# Side-Chain Chemistry at the Interface of a Minibinder and a DUF1877 Protein

The binder covers a mixed surface on its target, a DUF1877 family protein from Thiotrichales. Helical and strand residues supply aromatic, aliphatic and polar side chains, while the amino terminus and an acidic loop complete the site. The binder, a 68-residue minibinder, meets this surface with its second and third helices.

Target sequence: MSLGGDFYALSDQQLEDLLDGALGLAFLYNELDERPRECYSGAEQAWYELTQILGSAMSDYSEQTDAIPEMSQYTWANDVPRLAAELAQMDEADIESRYNSDEMETDLATLKGYIQAVVSFYQRAAQKGDAVLFRVT

Starting binder sequence: QLSAEDEEALRRMNSWDARVYRLMMRKLRELEAMLEQGGLSDEEEEEIEEDADWLRRMLRRMERRFNQ

This is the structural model for those sequences.
Amino acid sequence: MSLGGDFYALSDQQLEDLLDGALGLAFLYNELDERPRECYSGAEQAWYELTQILGSAMSDYSEQTDAIPEMSQYTWANDVPRLAAELAQMDEADIESRYNSDEMETDLATLKGYIQAVVSFYQRAAQKGDAVLFRVT
Amino acid sequence: QLSAEDEEALRRMNSWDARVYRLMMRKLRELEAMLEQGGLSDEEEEEIEEDADWLRRMLRRMERRFNQ
């Protein structure tokens, strides 16, 4: 699978350590094997279409980096609650209005499933005081 | 190396979309190089072709959207 998108909940310290190289990428994979699934959400190949529906909130609360390859966005713990709240305001009509059947290959029902999972994921991250890393591989 | 048409599309994109576009172009070139180099099983070649086709479709849609 060539390009996929993954969301990780982690502490600000862990995020800093990934950004400066003190933690290697293996940390992300090992944490998935040993942590509750609530610290992760996967978008598989729907990742780009998902971010198009999530909209400007992602860029408004996130920084972009190539330091965590192939490319990543991240949101510091202090900003995650505001991002989570903004995503939670998106209702089914908002999702349907943002969906573009002419430009999206993933069907709407499948995208709604990914959206619900990511929205719930951000709410859990906010409750735990975690940062979020969105990584495209 | 980007064409003038590709550079015009990039100018209309936000920074995230531009990063995505460049990444998809790079991955497509990598997959095409793997196919040309050879040494792949039939199953591996089929998977790479499917991935490359997906990337080509996504890139065309991005170019169309941002050149409007």
């Amino acid at each position: 699978m060539s390009l996929g998108g993954d969301f990780y909940a982690l502490s600000d310290q862990q995020l800093e350590d990934l950004l400066d190289g003190a933690l290697g990428l293996a940390f992300l994979y090992n944490e998935l094997d040993e942590r509750p699934r609530e610290c992760y959400s996967g978008a598989e190949q729907a990742w780009y279409e998902l971010t198009q529906i999530l909209g400007s909130a992602m860029s408004d609360y996130s920084e972009q980096t190539d330091a965590i390859p192939e490319m990543s966005q991240y949101t510091w713990a202090n900003d995650v609650p505001r991002l989570a709240a903004e995503l939670a305001q998106m209702d089914e009509a908002d999702i349907e209005s943002r969906y573009n059947s002419d430009e999206m290959e993933t069907d709407l029902a499948t995208l709604k499933g990914y959206i619900q999972a990511v929205v719930s994921f951000y709410q859990r991250a906010a409750q735990k005081g975690d940062a979020v890393l969105f990584r495209v591989t | 190396q980007l064409s003038a048409e590709d550079e015009e599309a990039l100018r209309r994109m936000n920074s995230w979309d531009a990063r995505v576009y460049r990444l998809m172009m790079r991955k497509l070139r990598e997959l095409e190089a793997m196919l040309e180099q050879g040494g792949l099983s039939d199953e591996e070649e089929e998977e790479i072709e499917e991935d490359a086709d997906w990337l080509r479709r996504m890139l065309r849609r991005m170019e169309r959207r941002f050149n409007q």

Every structure and binding outcome described here is computed rather than measured. Each round applies two edits to the incumbent, the best design so far. Residues belong to the binder unless identified as the target's.

## The second helix and its neighbours

Round 1 changes Trp16 to Thr and Arg19 to Gln, a pair predicted to impair binding. In the incumbent, Trp16 lies against target strand residues Gln64, Met71, Ser72, Gln73, Phe134 and Val136, while Arg19 hydrogen-bonds to target Gln64 and pairs with target Asp66. The variant cannot be placed reliably, but losing a broad ring and a positive charge is a plausible cause.

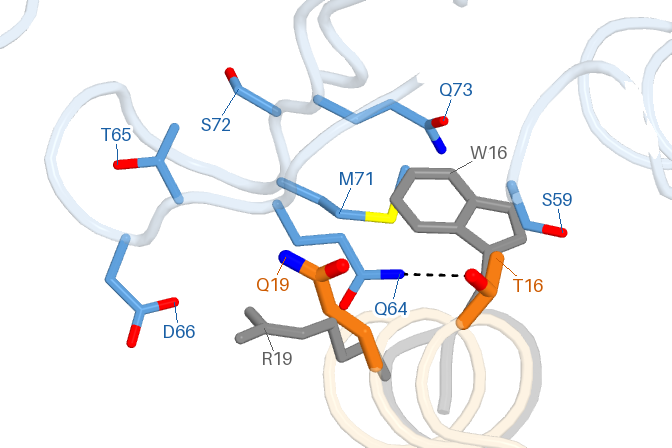
Trp16 to Thr and Arg19 to Gln near target Gln64, Asp66 and Met71, with old side chains gray, new ones orange and target residues blue. Dashes in these pictures mark polar contacts in a single prediction; the text goes by what most predictions agree on, which may be fewer bonds.

In round 2, Lys27 to Pro and Leu31 to Tyr give a large predicted loss. Lys27 originally touches target Leu3, whereas Leu31 has no steady partner on the target. No dependable bound structure emerges. Proline lacks the amide hydrogen that a helix needs and may distort this one, although the tyrosine could also contribute.

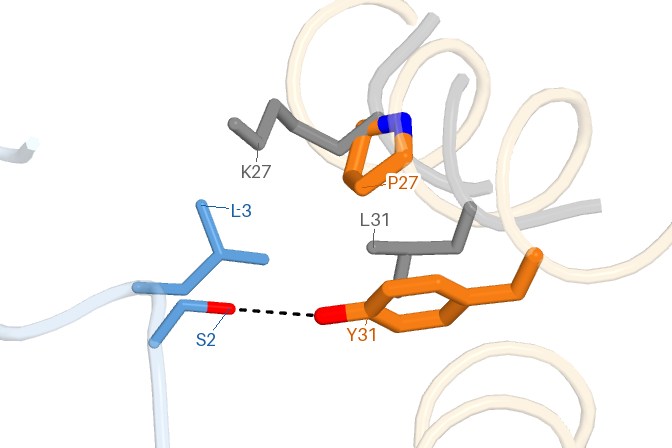
Lys27 to Pro and Leu31 to Tyr, with target Ser2 and Leu3.

Round 3, Val20 to Asn with Leu55 to Phe, is predicted to be severely damaging. Val20 sits against target Trp47, Tyr48 and Met71, and Leu55, on the third helix, only grazes target Leu3. The variant's placement is uncertain. A polar amide probably suits the hydrophobic patch poorly, and the larger phenylalanine might disturb the binder's own packing.

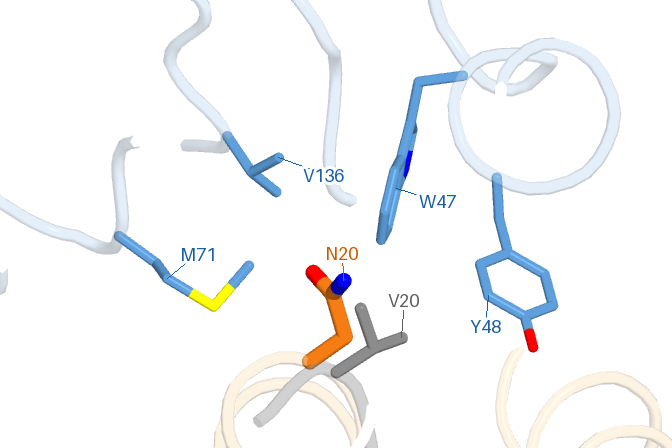
Val20 to Asn among target Trp47, Tyr48, Met71 and Val136.

Glu36 to Ala and Asp53 to Gly, in round 4, are predicted to be tolerated, without displacing the incumbent. Neither position, on the second and third helices respectively, holds a steady target contact before or after, which probably explains the indifference.

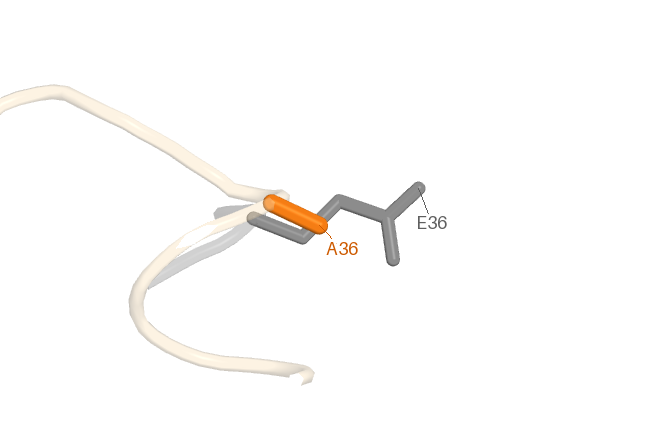
Glu36 to Ala, with no target residue near enough to be drawn.

## Polar contacts around the hydrophobic patch

Round 5 introduces Asp51 to Trp and Phe66 to Ile, and the result is a predicted loss. Asp51, on the third helix, rests against target Ser2 and hydrogen-bonds to its backbone; tryptophan lies against target Gln45 instead. Asp17 also loses its hydrogen bond to target Tyr48. Position 66 makes no lasting target contact in either form, though an indirect effect remains possible.

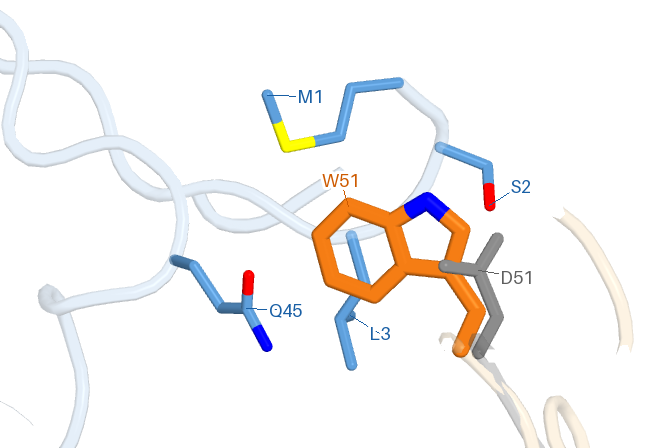
Asp51 to Trp beside target Met1, Ser2, Leu3 and Gln45.

The edits of round 6, Trp16 to Phe and Asp17 to Glu, are predicted to impair binding. Phenylalanine keeps much of the strand contact and adds target Thr51, but misses target Ser72 and Val136. Where Asp17 hydrogen-bonds to target Tyr48 and Gln52, glutamate merely brushes the latter. Ser15 and Arg19 also lose their hydrogen bonds to target Gln64. Both edits preserve chemical class, suggesting that size and reach matter here.

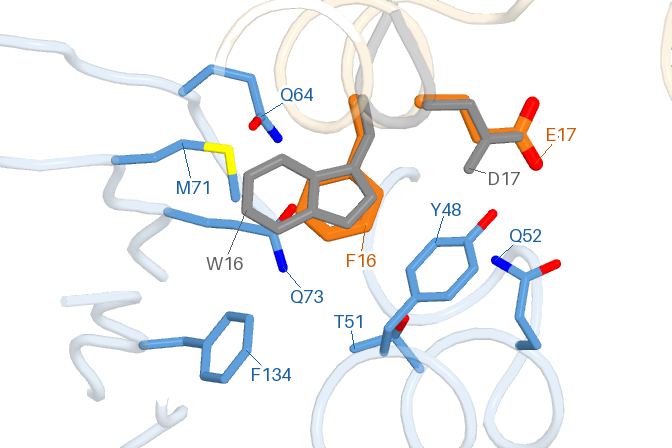
Trp16 to Phe and Asp17 to Glu near target Tyr48, Gln52, Gln64, Met71 and Phe134.

## The acidic loop and the amino terminus

Round 7 changes Arg61 to Lys and Arg64 to Lys, giving a predicted gain, and both edits enter the incumbent. Like the arginine, Lys61 hydrogen-bonds to the backbone of target Glu103 and forms a salt bridge with target Glu105, matching the loop's negative charge. Position 64 has no steady target contact either way, while Lys27 newly leans on target Glu70. These modest differences do not clearly explain the gain.

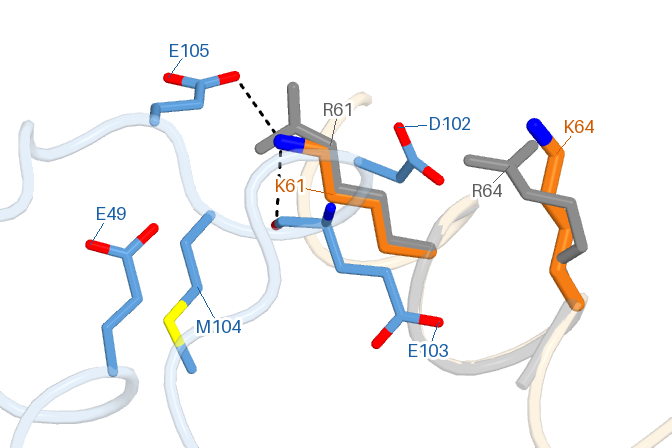
Arg61 to Lys and Arg64 to Lys, with target Glu49 and Asp102 through Glu105.

In round 8, Val20 to Ala and Lys27 to Arg are predicted to improve binding greatly, and both are carried forward. Alanine retains valine's contacts with target Trp47, Tyr48 and Met71. Arg27 gives up lysine's salt bridge to target Glu70, stays against target Leu3 and adds a hydrogen bond to the backbone of target Met1.

Elsewhere, Met24 gains contact with target Tyr48, Trp54 reaches target Glu105, and Trp16 exchanges target Val136 for target Thr51. A smaller, still nonpolar residue at position 20 may let the helix settle while arginine secures the target's terminus, but the two contributions cannot be separated.

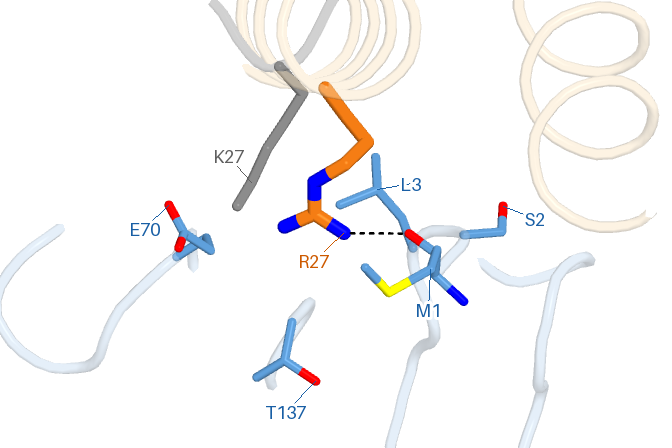
Lys27 to Arg near target Met1, Leu3, Glu70 and Thr137.

Round 9 pairs Arg27 to Met with Trp54 to Tyr and is predicted to be damaging. Methionine still touches target Leu3 but cannot donate the hydrogen bond to target Met1. Tyr54 keeps tryptophan's contacts with target Gln45 and Glu105, and adds hydrogen bonds to target Glu49 and the backbone of target Gln45. These additions apparently fail to offset the missing arginine, the smaller ring, or both.

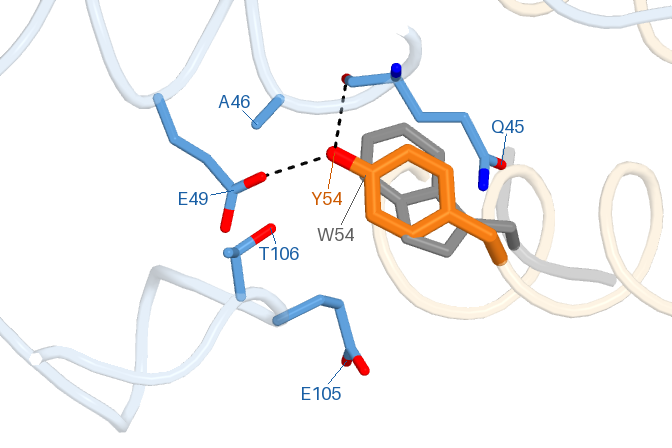
Trp54 to Tyr beside target Gln45, Glu49 and Glu105.

## Charged side chains across both helices

Arg19 to Val and Met58 to Glu bring a large predicted loss in round 10. Valine keeps contact with target Met71 but forfeits the hydrogen bond to target Gln64 and the salt bridge to target Asp66. The incumbent's Met58 lies against target Tyr48 and Glu49, whereas glutamate puts negative charge near target Glu49 and Glu105. The pair probably removes an attraction and adds a repulsion.

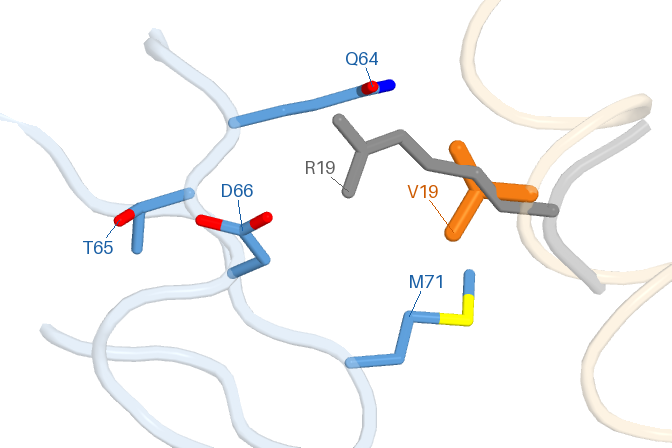
Arg19 to Val, with target Gln64, Thr65, Asp66 and Met71.

Round 11 changes Asp51 to Leu and Arg65 to Glu, which is predicted to impair binding. Leucine, like tryptophan earlier, leaves target Ser2 for target Gln45, and the hydrogen bond from Arg27 shifts from the backbone of target Met1 to that of target Thr137. Arg65 hydrogen-bonds to target Gln52 and pairs with target Glu103; glutamate loses both interactions and sets like charges together, a likely penalty beside this loop.

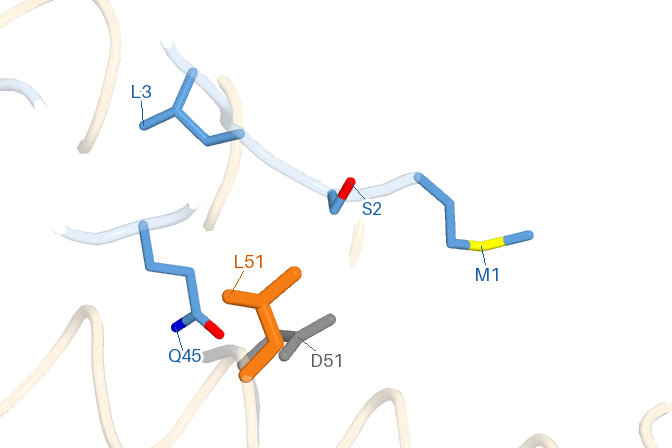
Asp51 to Leu near target Met1, Ser2, Leu3 and Gln45.

With Asp17 to Met and Arg27 to Val, round 12 yields a predicted loss. Met17 remains against target Tyr48 but lacks aspartate's hydrogen bonds to that residue and target Gln52. Val27 touches target Leu3 without bonding to target Met1, and Met34 loses its contact with that terminal residue too. Nonpolar contact alone seems a poor substitute for these polar interactions.

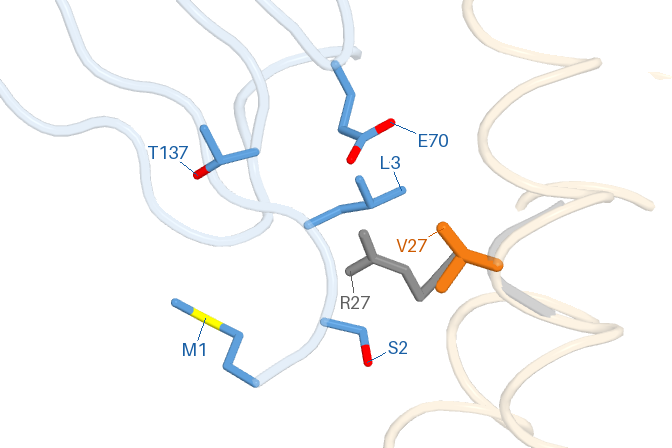
Arg27 to Val beside target Met1, Leu3, Glu70 and Thr137.

In round 13, Arg19 to Tyr and Lys61 to Tyr are predicted to be damaging. Tyr19 hydrogen-bonds to target Asp66 and the backbone of target Glu70, but cannot reproduce arginine's salt bridge. The incumbent's Lys61 now hydrogen-bonds to the backbones of target Ser101 and Met104 and pairs with target Glu105; Tyr61 simply rests on target Tyr48, Glu103 and Met104. Arg65 also loses its bridge to target Glu103, so weakened charge pairing is a reasonable explanation.

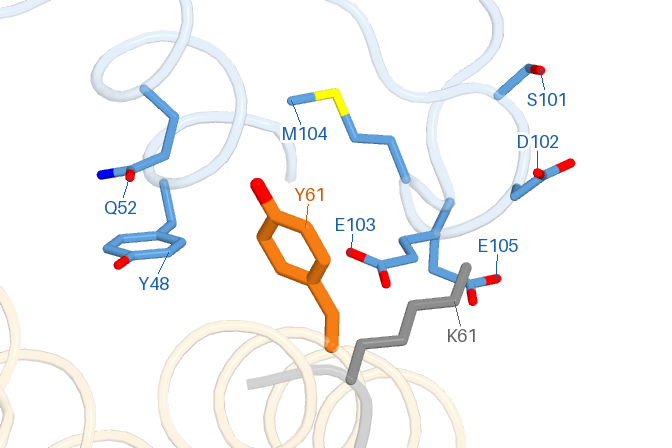
Lys61 to Tyr, with target Tyr48, Gln52 and Ser101 through Glu105.

## The third helix and its neighbours

Round 14, Arg27 to Leu with Met58 to Tyr, is predicted to impair binding severely. Leucine touches target Met1 and Leu3 without arginine's hydrogen bond. Tyr58 keeps methionine's partners, adds target Glu105 and hydrogen-bonds to target Glu49. However, Asp51 parts from target Ser2 and Trp54 from target Gln45. The rigid ring may displace the third helix, although the edit at position 27 could share responsibility.

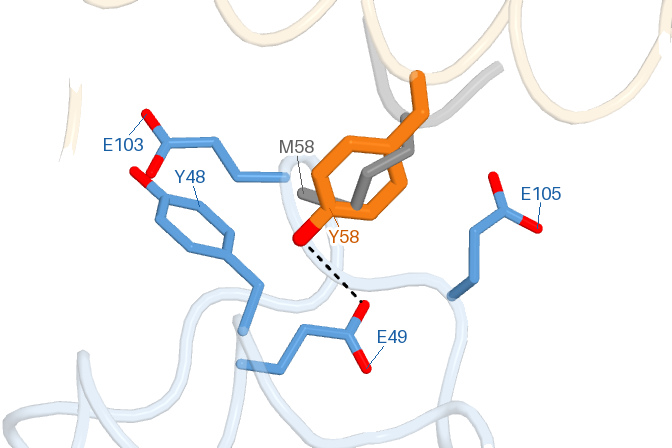
Met58 to Tyr among target Tyr48, Glu49, Glu103 and Glu105.

Met34 to Leu and Met58 to Asp produce a predicted loss in round 15. Leu34 lacks methionine's contact with target Met1. Asp58, like glutamate before it, replaces packing with a negative charge near target Glu49 and Glu105, and Lys61 loses its hydrogen bonds to the loop backbone. Repulsion may therefore loosen the neighbouring interactions as well.

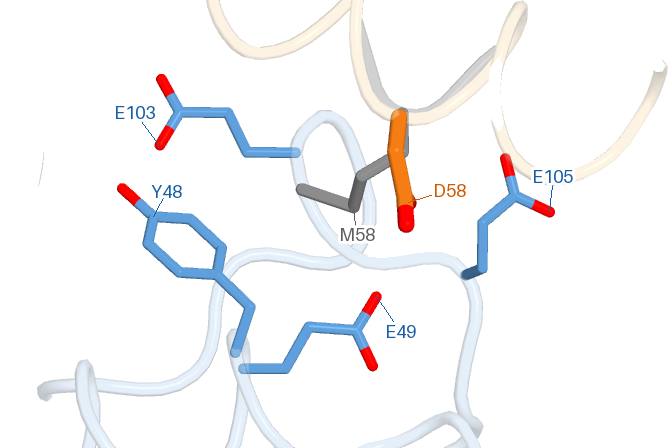
Met58 to Asp near target Tyr48, Glu49, Glu103 and Glu105.

Round 16 changes Asp51 to Asn and Lys61 to Arg; the pair is predicted to be tolerated, and the incumbent stays. Asn51 loses the hydrogen bond to target Ser2 but remains against it. Arg61 preserves the salt bridge to target Glu105 and bonds to the backbones of target Ser101 and Asp102. Either positive residue appears to serve, which cautions against crediting round 7 to Lys61 alone.

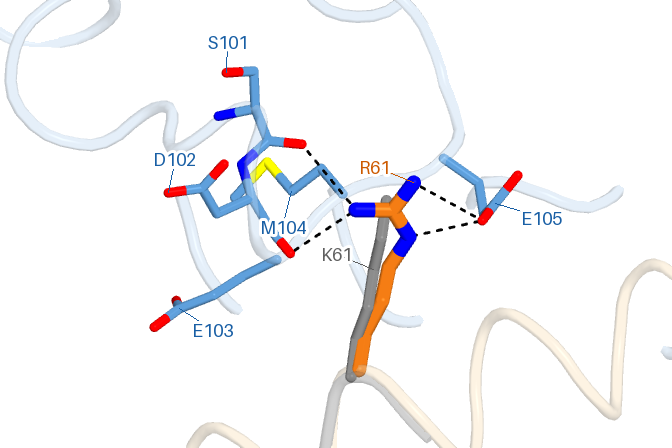
Lys61 to Arg beside target Ser101 through Glu105.

## What the target wants from a binder

The best design is the product of round 8, carrying Val20 to Ala, Lys27 to Arg, Arg61 to Lys and Arg64 to Lys. Its interface is confidently modelled, and it represents a large predicted gain over the start.

Final binder sequence: QLSAEDEEALRRMNSWDARAYRLMMRRLRELEAMLEQGGLSDEEEEEIEEDADWLRRMLRKMEKRFNQ

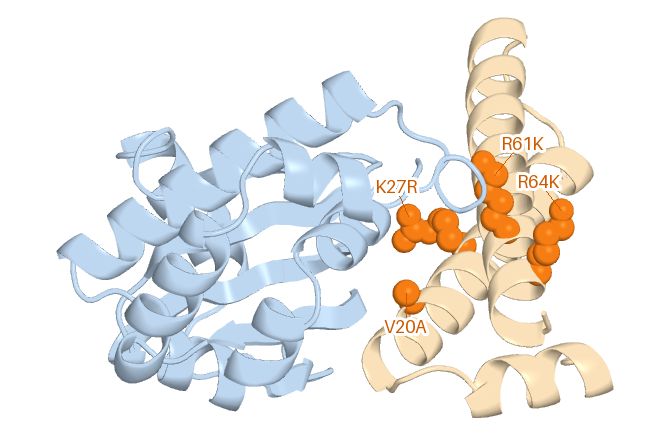
The whole final complex, with the target pale blue, the binder pale orange and side chains that differ from the start as orange spheres.

Because every edit comes with a partner, preferences at single positions are inferences. On the second helix, the predictions favor a broad aromatic Trp16 over the target's strands and a small nonpolar Ala20 against target Trp47, Tyr48 and Met71, with the unedited Leu23 and Met24 extending that packing. Around this patch they favor a short hydrogen-bonding Asp17, Arg19 paired with target Asp66, and Arg27 reaching the target's amino-terminal backbone.

On the third helix, they favor a compact polar Asp or Asn at position 51, retention of Trp54, and a flexible, uncharged Met58. The acidic loop is best met by positive charge, from Lys or Arg at position 61 together with Arg65 and the unedited Arg57.

The predictions disfavor acids at positions 58 and 65, a bulky ring at 58, hydrophobic residues at 51, a polar amide at 20, proline within the second helix, and uncharged replacements at 19, 27 and 61. New contacts bring no predicted benefit in themselves when they cost the interactions that hold the two helices in place.